# Designing a minibinder for a DUF2795 domain-containing protein from Cupriavidus

Target sequence: MANDKRPQGNPRPDRWDPDALGQALRGLDYPATRGALISTARDNAADDAIVDALMGIPEQNYRNAAEVSEAVARQLGA

Starting binder sequence: PSMIVREAILEAAKEDFIIQLPEFLELAKKRNDYTLESILRDVKGMVLNRAKNLFLPIPGVTKEDIEEIVKEAYEEKLEEMKEKIKKALN

Co-folded model of the target and the binder:
């Protein structure tokens, strides 16, 4: 009797996933504060890891998704 | 905007501050670098963002109206939120 050995779910990447951040922040109007980023990510059902990362970036008025992505990258291991 | 619309937005924002806070506190507990001031600031930004999404489509309501009303709601709920945060972080 053969066992099905296909992996369950995709392995998590070792590093930050830019596609996941983009999905978490879809529909957001910039400029945006950290609270707005967190609110939007929760509304978009982002993974807890993404919400946690957003909570660690500096409080400031973010002008676009690139600034947010850069801030998250710095917080995680720049 | 009419007085009725302003009052509806004000009441909704006051309620939202209280509703959003516990769920936000559960997220904040996973961090040891979050202060009372940071929590309040982020929840205010969250409630403001949510109010803009809900109420800007209403004719006669501006972004400035919503900012002013949310600030009023924040000031009215501030002491209640501080007490809840202190209990949760203790």
């Amino acid at each position: 009797m053969a066992n099905d050995k296909r992996p369950q779910g995709n392995p998590r990447p070792d590093r930050w996933d830019p596609d996941a951040l983009g999905q978490a922040l879809r529909g957001l109007d910039y400029p945006a504060t950290r609270g707005a980023l967190i609110s939007t990510a929760r509304d978009n059902a982002a993974d807890d890891a993404i919400v946690d990362a957003l909570m660690g970036i500096p409080e400031q008025n973010y002008r676009n998704a690139a600034e947010v992505s850069e801030a998250v990258a710095r917080q995680l291991g720049a | 905007p009419s007085m009725i619309v302003r009052e509806a937005i004000l009441e909704a924002a006051k309620e939202d501050f209280i509703i959003q806070l516990p769920e936000f506190l559960e997220l904040a507990k996973k961090r040891n670098d979050y202060t009372l001031e940071s929590i309040l600031r982020d929840v205010k930004g969250m409630v403001l963002n949510r109010a803009k999404n809900l109420f800007l489509p209403i004719p006669g309501v501006t972004k400035e109206d919503i900012e002013e009303i949310v600030k009023e709601a924040y000031e009215e709920k501030l002491e209640e939120m501080k007490e809840k945060i202190k209990k949760a972080l203790n």

All structures here, and every gain, loss or lack of change, are computational estimates rather than measurements.

## Step 1: M to S at position 46

Problem: The starting binder is the first template, the design each mutation is made in and compared with. What does M to S at position 46, in its second helix, do?

Solution: The mutation is predicted to be very helpful. M46 packs against target I38 and S39, whereas S46 only grazes target G35, A36 and S39. Binder F24 and R50 gain packing, and the salt bridge to target D52 passes from binder R31 to K30. The long methionine may crowd the target helix. This variant becomes the template.

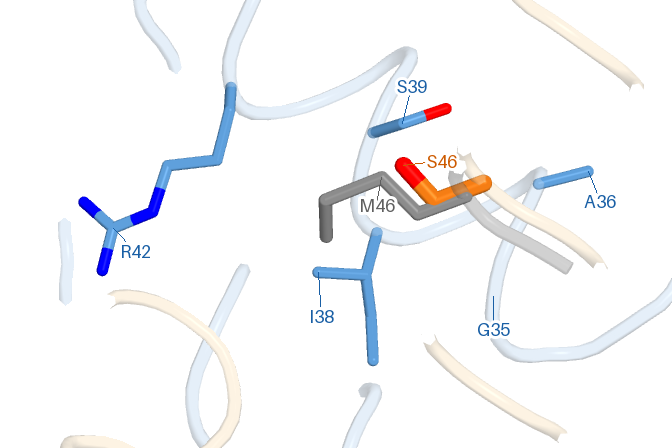
M to S at position 46 near target G35, A36, I38, S39 and R42, with the old side chain gray, the new one orange and target residues blue. Throughout, dashed lines are the polar contacts of just the one model drawn; only those that persist from model to model count as bonds in the text.

## Step 2: G to D at position 45

Problem: What follows from G to D at position 45, in the same helix?

Solution: This is predicted to be harmless, with no real gain. G45 hardly reaches the target, while D45 hydrogen-bonds to target T33 and rests on G35. Binder R41 and R50 lose packing, which may offset the additions. The template stays.

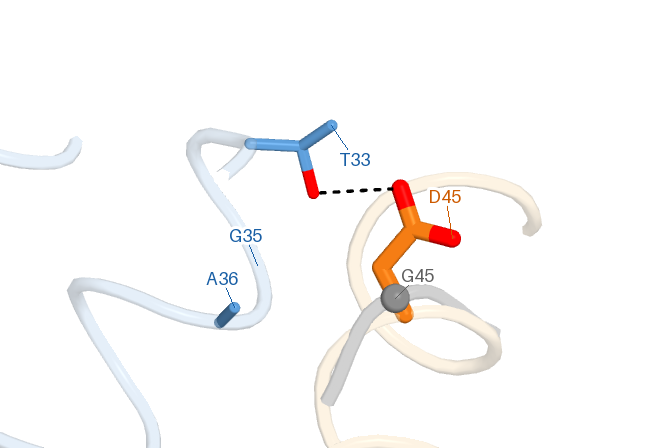
G to D at position 45, with target T33, G35 and A36.

## Step 3: E to L at position 23, L to Y at 27, Y to R at 34

Problem: How does the binder fare with these mutations in its first helix and the following loop?

Solution: Together they are predicted to be harmful. L23 trades a salt bridge with target R42 for packing. Y27 keeps leucine's contacts with target V51 and M55 and adds I38 and R42. The new arginine loses the tyrosine's hold on target R34 and M55, perhaps repelled by the target's own arginine, though no mutation is isolated. The template is unchanged.

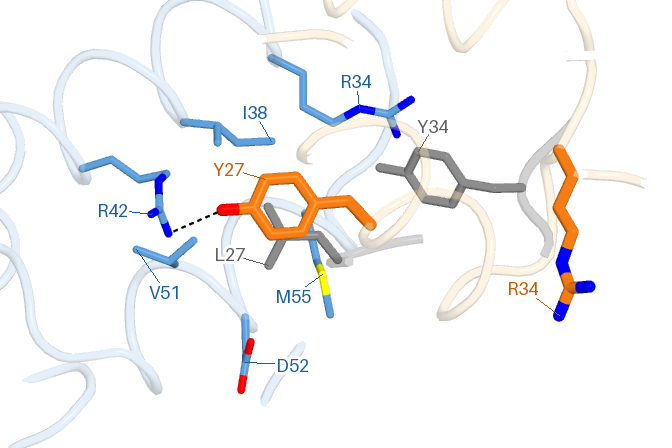
L to Y at position 27 and Y to R at 34, with target R34, I38, R42, V51, D52 and M55.

## Step 4: S to W at position 38, S to L at 46, N to I at 49

Problem: What if these polar residues in the second helix become hydrophobic?

Solution: The set is predicted to be very harmful, and no reliable binding arrangement emerges. In the template, S38 and S46 only skim the target, while N49 hydrogen-bonds to target S39 and T40. Isoleucine cannot make those bonds, and the added bulk may not fit, but the causes cannot be separated. All are dropped.

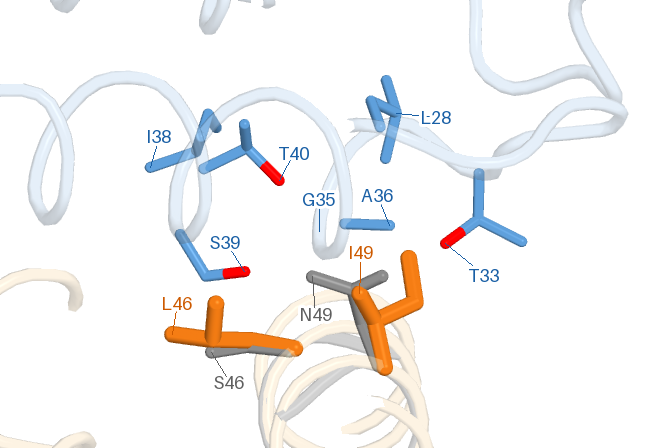
N to I at position 49 and S to L at 46, overlaid on the template's pose, with target L28, T33, G35, A36, I38, S39 and T40.

## Step 5: R to V at position 41, G to D at 45, S to I at 46

Problem: What do these second-helix mutations do together?

Solution: They are predicted to be helpful. V41 still packs on target E59, without arginine's salt bridge. D45 hydrogen-bonds to target T33, and I46 settles on target G35 and S39, which serine only brushes. Binder R31 also regains its bonds to target D52. D45 alone makes little difference in step 2, so the gain may involve the other mutations or the combination. All three enter the template.

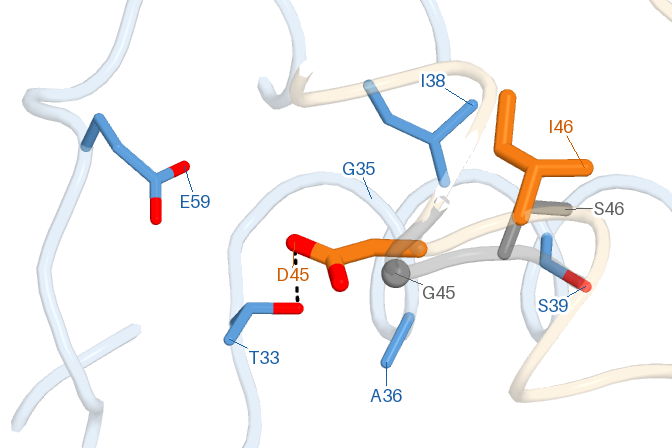
G to D at position 45 and S to I at 46, with target T33, G35, A36, I38, S39 and E59.

## Step 6: D to E at position 42

Problem: Does D to E at position 42, which lengthens an acid in the second helix, matter?

Solution: It is predicted to be very harmful. E42 keeps the salt bridge to target R34 and adds contacts with G35 and I38. However, binder Y34 loses its hydrogen bond to target R34, and binder V41 leaves target E59. The extra carbon may disturb a close fit, so more contacts need not mean a better design. D42 stays.

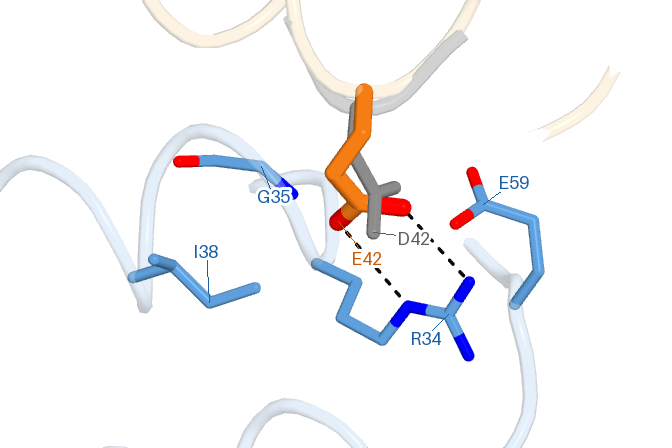
D to E at position 42, with target R34, G35, I38 and E59.

## Step 7: I to K at position 46

Problem: What is the effect of a positive charge here, through I to K at position 46?

Solution: The predicted effect is very harmful. K46 replaces packing on target G35 and S39 with a hydrogen bond to S39 and a salt bridge to D43. The binder shifts, its F24 and Y34 lose contacts with target M55, and its R31 loses the salt bridge to target D52. Like methionine, lysine may be too long for this spot. The template keeps I46.

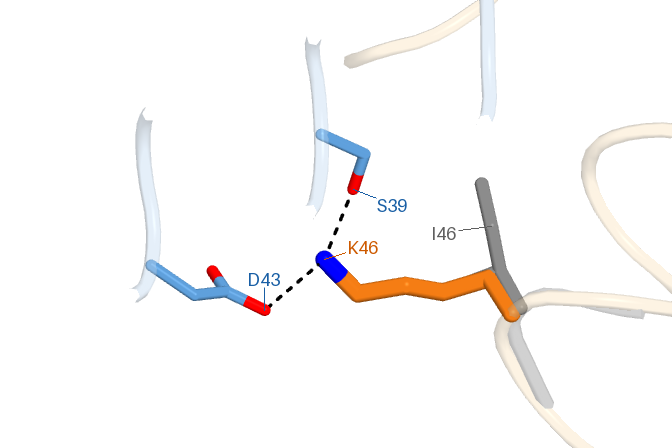
I to K at position 46, with the old binder overlaid on the new pose and target S39 and D43 drawn.

## Step 8: F to S at position 24

Problem: How does F to S at position 24, in the first helix, turn out?

Solution: This mutation is predicted to be very harmful. F24 lies against target I38 and M55, and with serine the model finds no dependable placement for the binder. A small polar group probably cannot cover this hydrophobic patch as the ring does. F24 is retained.

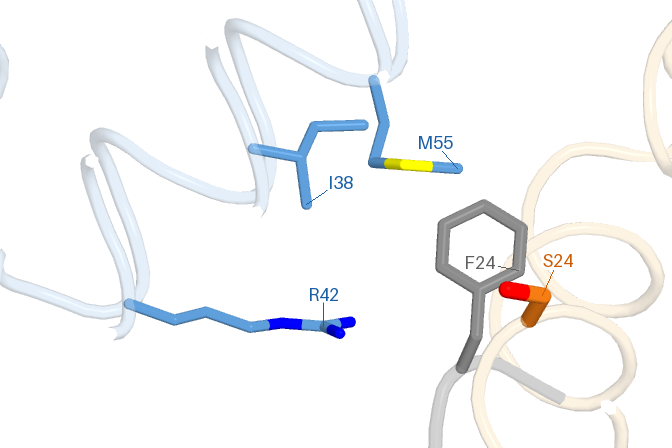
F to S at position 24, with target I38, R42 and M55.

## Step 9: N to G at position 49

Problem: What happens when N to G at position 49 removes a second-helix side chain?

Solution: Removal is predicted to be harmful. N49 packs on target A36 and S39 and hydrogen-bonds to S39 and T40, while G49 makes no lasting contact. The amide appears well suited to these hydroxyl-bearing residues, and glycine may also loosen the helix. N49 remains.

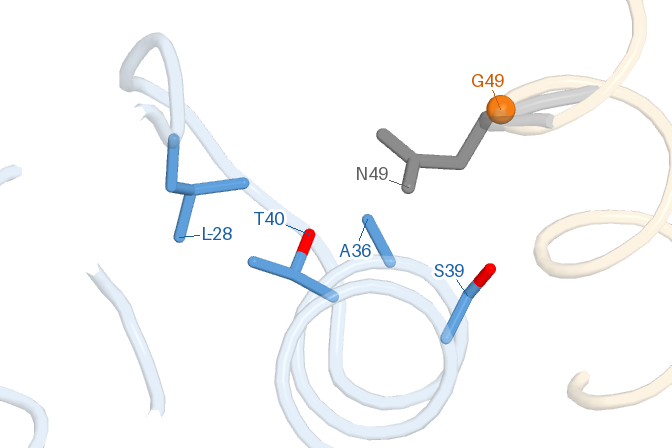
N to G at position 49, with target L28, A36, S39 and T40.

## Step 10: K to G at position 30, V to K at 41, E to R at 83

Problem: What comes of these mutations, one in each binder helix?

Solution: The combination is predicted to be harmless, leaving the design about level. Positions 30 and 83 have no stable target contact before or after. K41 keeps the packing on target E59 and adds a salt bridge, which may be worth little if it is exposed to water. None is carried forward.

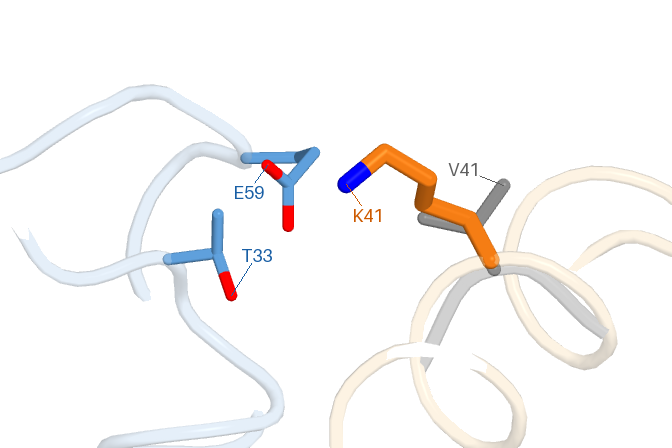
V to K at position 41, with target T33 and E59.

## Step 11: L to E at position 36

Problem: What does L to E at position 36, in the second helix, do?

Solution: It is predicted to be very harmful. Neither residue holds a contact with the target, so the interface does not explain the result. One possibility is that leucine supports the binder's own fold, where a charge would fit poorly. The template keeps L36.

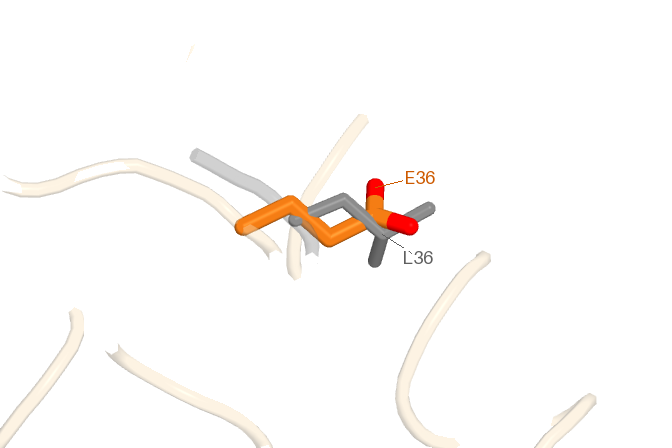
L to E at position 36, with no target residue close enough to draw.

## Step 12: E to F at position 23

Problem: How does the first helix respond to E to F at position 23?

Solution: The swap is predicted to be harmless, with little change either way. E23 forms a salt bridge with target R42, which F23 scarcely reaches. That charge pair therefore seems dispensable. With nothing gained, the template stands.

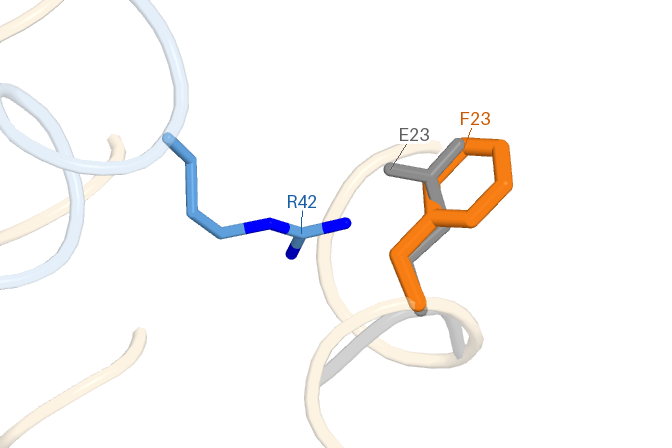
E to F at position 23, with target R42.

## Step 13: Y to Q at position 34, I to S at 46, K to T at 63

Problem: What results from mutating the loop and the second and third helices in this way?

Solution: The result is predicted to be harmful. Q34 keeps tyrosine's hydrogen bond to target R34 and its packing on M55, but misses the bond to the M55 backbone. S46 stays on target G35 and trades packing on S39 for a backbone hydrogen bond. T63 gives up a faint touch on target D29. Binder R31 also releases target D52. These losses may add up, though no single mutation can be blamed. The template is kept.

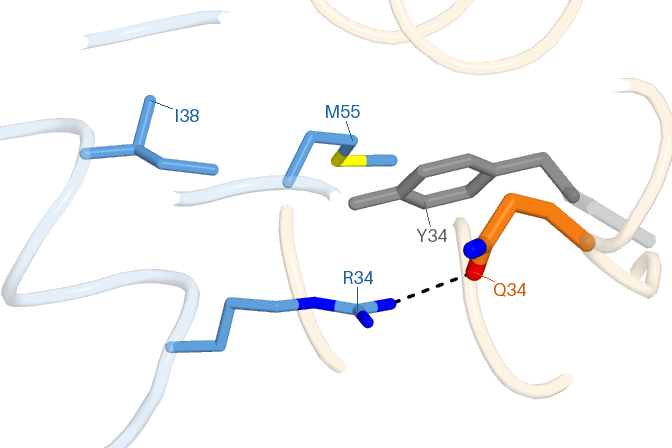
Y to Q at position 34, with target R34, I38 and M55.

## Step 14: E to L at position 23, F to I at 24, Y to F at 34

Problem: What do these hydrophobic replacements in the first helix and loop do?

Solution: As a group they are predicted to be very harmful. L23 loses the salt bridge to target R42. I24 keeps target M55 but loses I38. F34 also packs on M55, but without a hydroxyl it bonds to neither target R34 nor the M55 backbone. Step 12 shows position 23 to be tolerant, which points tentatively to the other two. None is adopted.

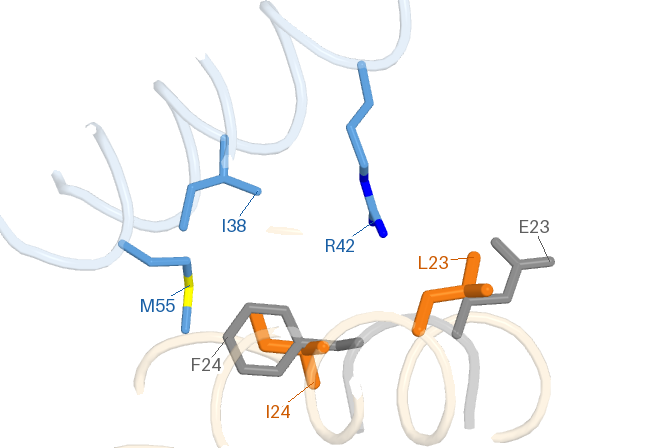
F to I at position 24 and E to L at 23, with target I38, R42 and M55.

## Step 15: D to W at position 42

Problem: What is the outcome of placing an aromatic ring here, with D to W at position 42?

Solution: The mutation is predicted to be very harmful, leaving no credible model of the complex. Tryptophan cannot replace the salt bridge from D42 to target R34, and it is much larger. Together with step 6, this suggests a tight site suited to a short acid. The template retains D42.

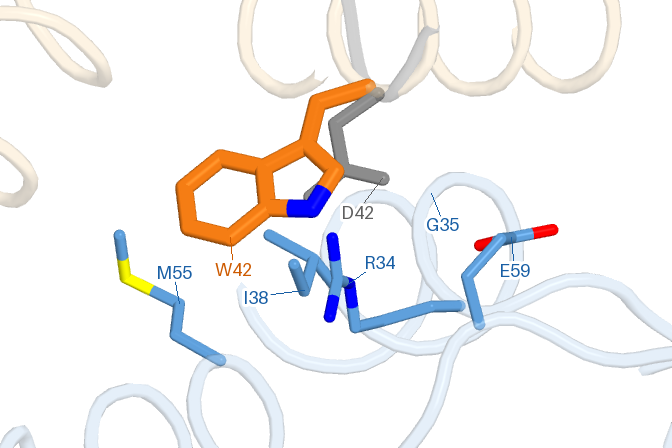
D to W at position 42, overlaid on the template's pose, with target R34, G35, I38, M55 and E59.

## Step 16: D to Y at position 45

Problem: And what does an aromatic ring do with D to Y at position 45?

Solution: Here it is predicted to be harmless, and about equal to the template. Y45 still packs on target T33 and G35. It loses the hydrogen bond to T33 but removes a negative charge near target E59, and these effects may cancel. D45 stays.

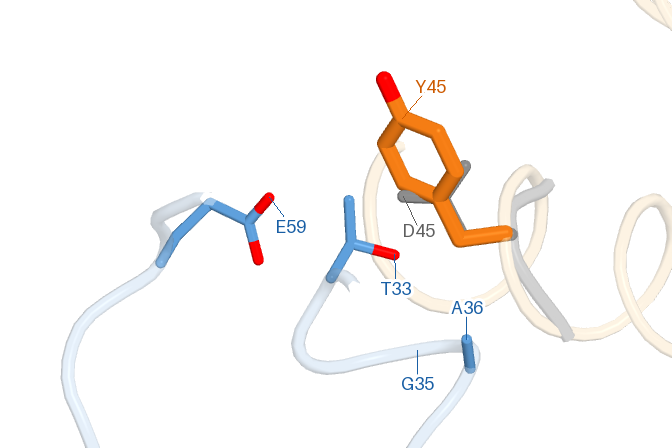
D to Y at position 45, with target T33, G35, A36 and E59.

## Step 17: D to E at position 16, V to K at 41, K to I at 84

Problem: How does the design fare with this set, spread over all three helices?

Solution: These mutations are predicted to be harmless, without improving it. Positions 16 and 84 do not engage the target in either form. K41 again adds a salt bridge to valine's packing on target E59, with no evident benefit, as in step 10. The template does not change.

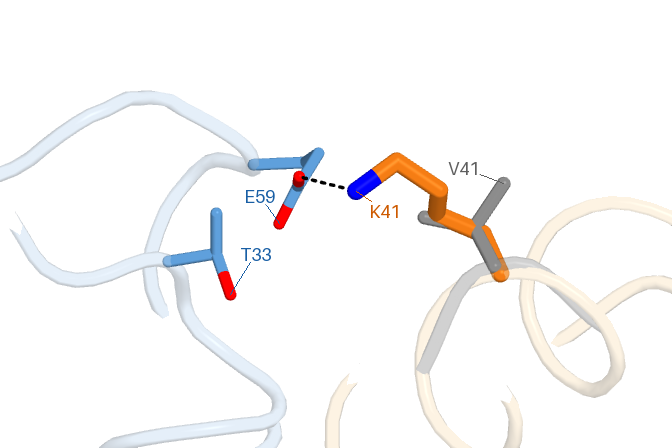
V to K at position 41, with target T33 and E59.

## Step 18: Y to D at position 34

Problem: What follows from Y to D at position 34, in the loop facing target R34?

Solution: Aspartate is predicted to be very harmful. Y34 hydrogen-bonds to target R34 and the M55 backbone and packs on M55, whereas D34 sustains no contact. Binder R31 loses its salt bridge to target D52, and binder V41 loses target E59. A complementary charge apparently cannot replace the ring's reach and surface. Y34 is kept.

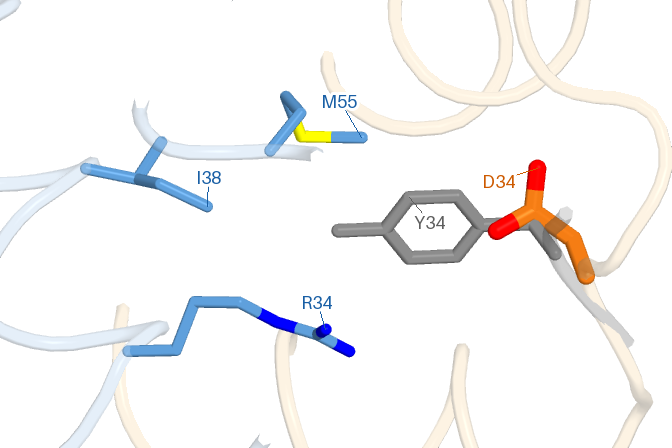
Y to D at position 34, with target R34, I38 and M55.

## Step 19: F to V at position 24, L to F at 27, Y to W at 34

Problem: What happens when these binder residues around target M55 change size together?

Solution: The change is predicted to be very harmful, and the binder has no trustworthy position on the target. F24, L27 and Y34 all pack on M55 in the template. Shrinking one and enlarging the others probably spoils their joint fit, although their separate effects are unknown. The template stays.

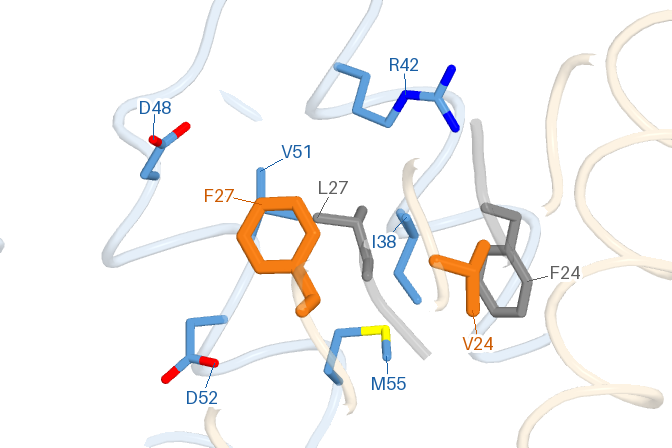
L to F at position 27 and F to V at 24, with target I38, R42, D48, V51, D52 and M55.

## The resulting design

The best design is the template from step 5. Relative to the start, it carries R to V at position 41, G to D at 45 and M to I at 46. It is predicted to be far better than the starting binder, and its interface is modelled with confidence.

Final sequence: PSMIVREAILEAAKEDFIIQLPEFLELAKKRNDYTLESILVDVKDIVLNRAKNLFLPIPGVTKEDIEEIVKEAYEEKLEEMKEKIKKALN

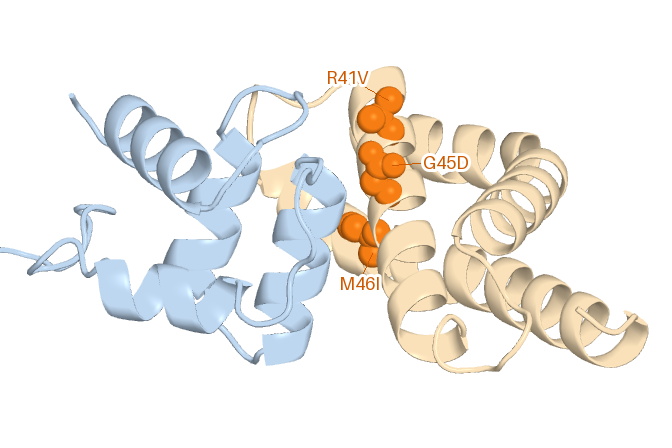
The whole final complex, with the target pale blue, the binder pale orange and side chains that differ from the start as orange spheres.

## What this target wants from a binder

The predictions favor hydrophobic cover for target I38 and M55. Binder F24 spans both, while L27, R31 and Y34 pack on M55, and R31 also bonds to target D52. Position 34 favors tyrosine, which combines packing with hydrogen bonds. Every variant that replaces F24 or Y34 fares worse, though only serine at 24 and aspartate at 34 are tested alone.

Along the target helix that begins at R34, the predictions favor a short acid at binder position 42, paired with that arginine. They also favor a compact residue at 46, such as isoleucine or serine, over G35 and S39, and asparagine at 49 for hydrogen bonds to S39 and T40. Binder positions 23, 41 and 45 appear more forgiving, and salt bridges from 23 or 41 bring no clear advantage.

The predictions argue against larger residues at 42, long methionine or lysine at 46, glycine at 49, and glutamate in place of L36, even though that leucine makes no lasting contact with the target.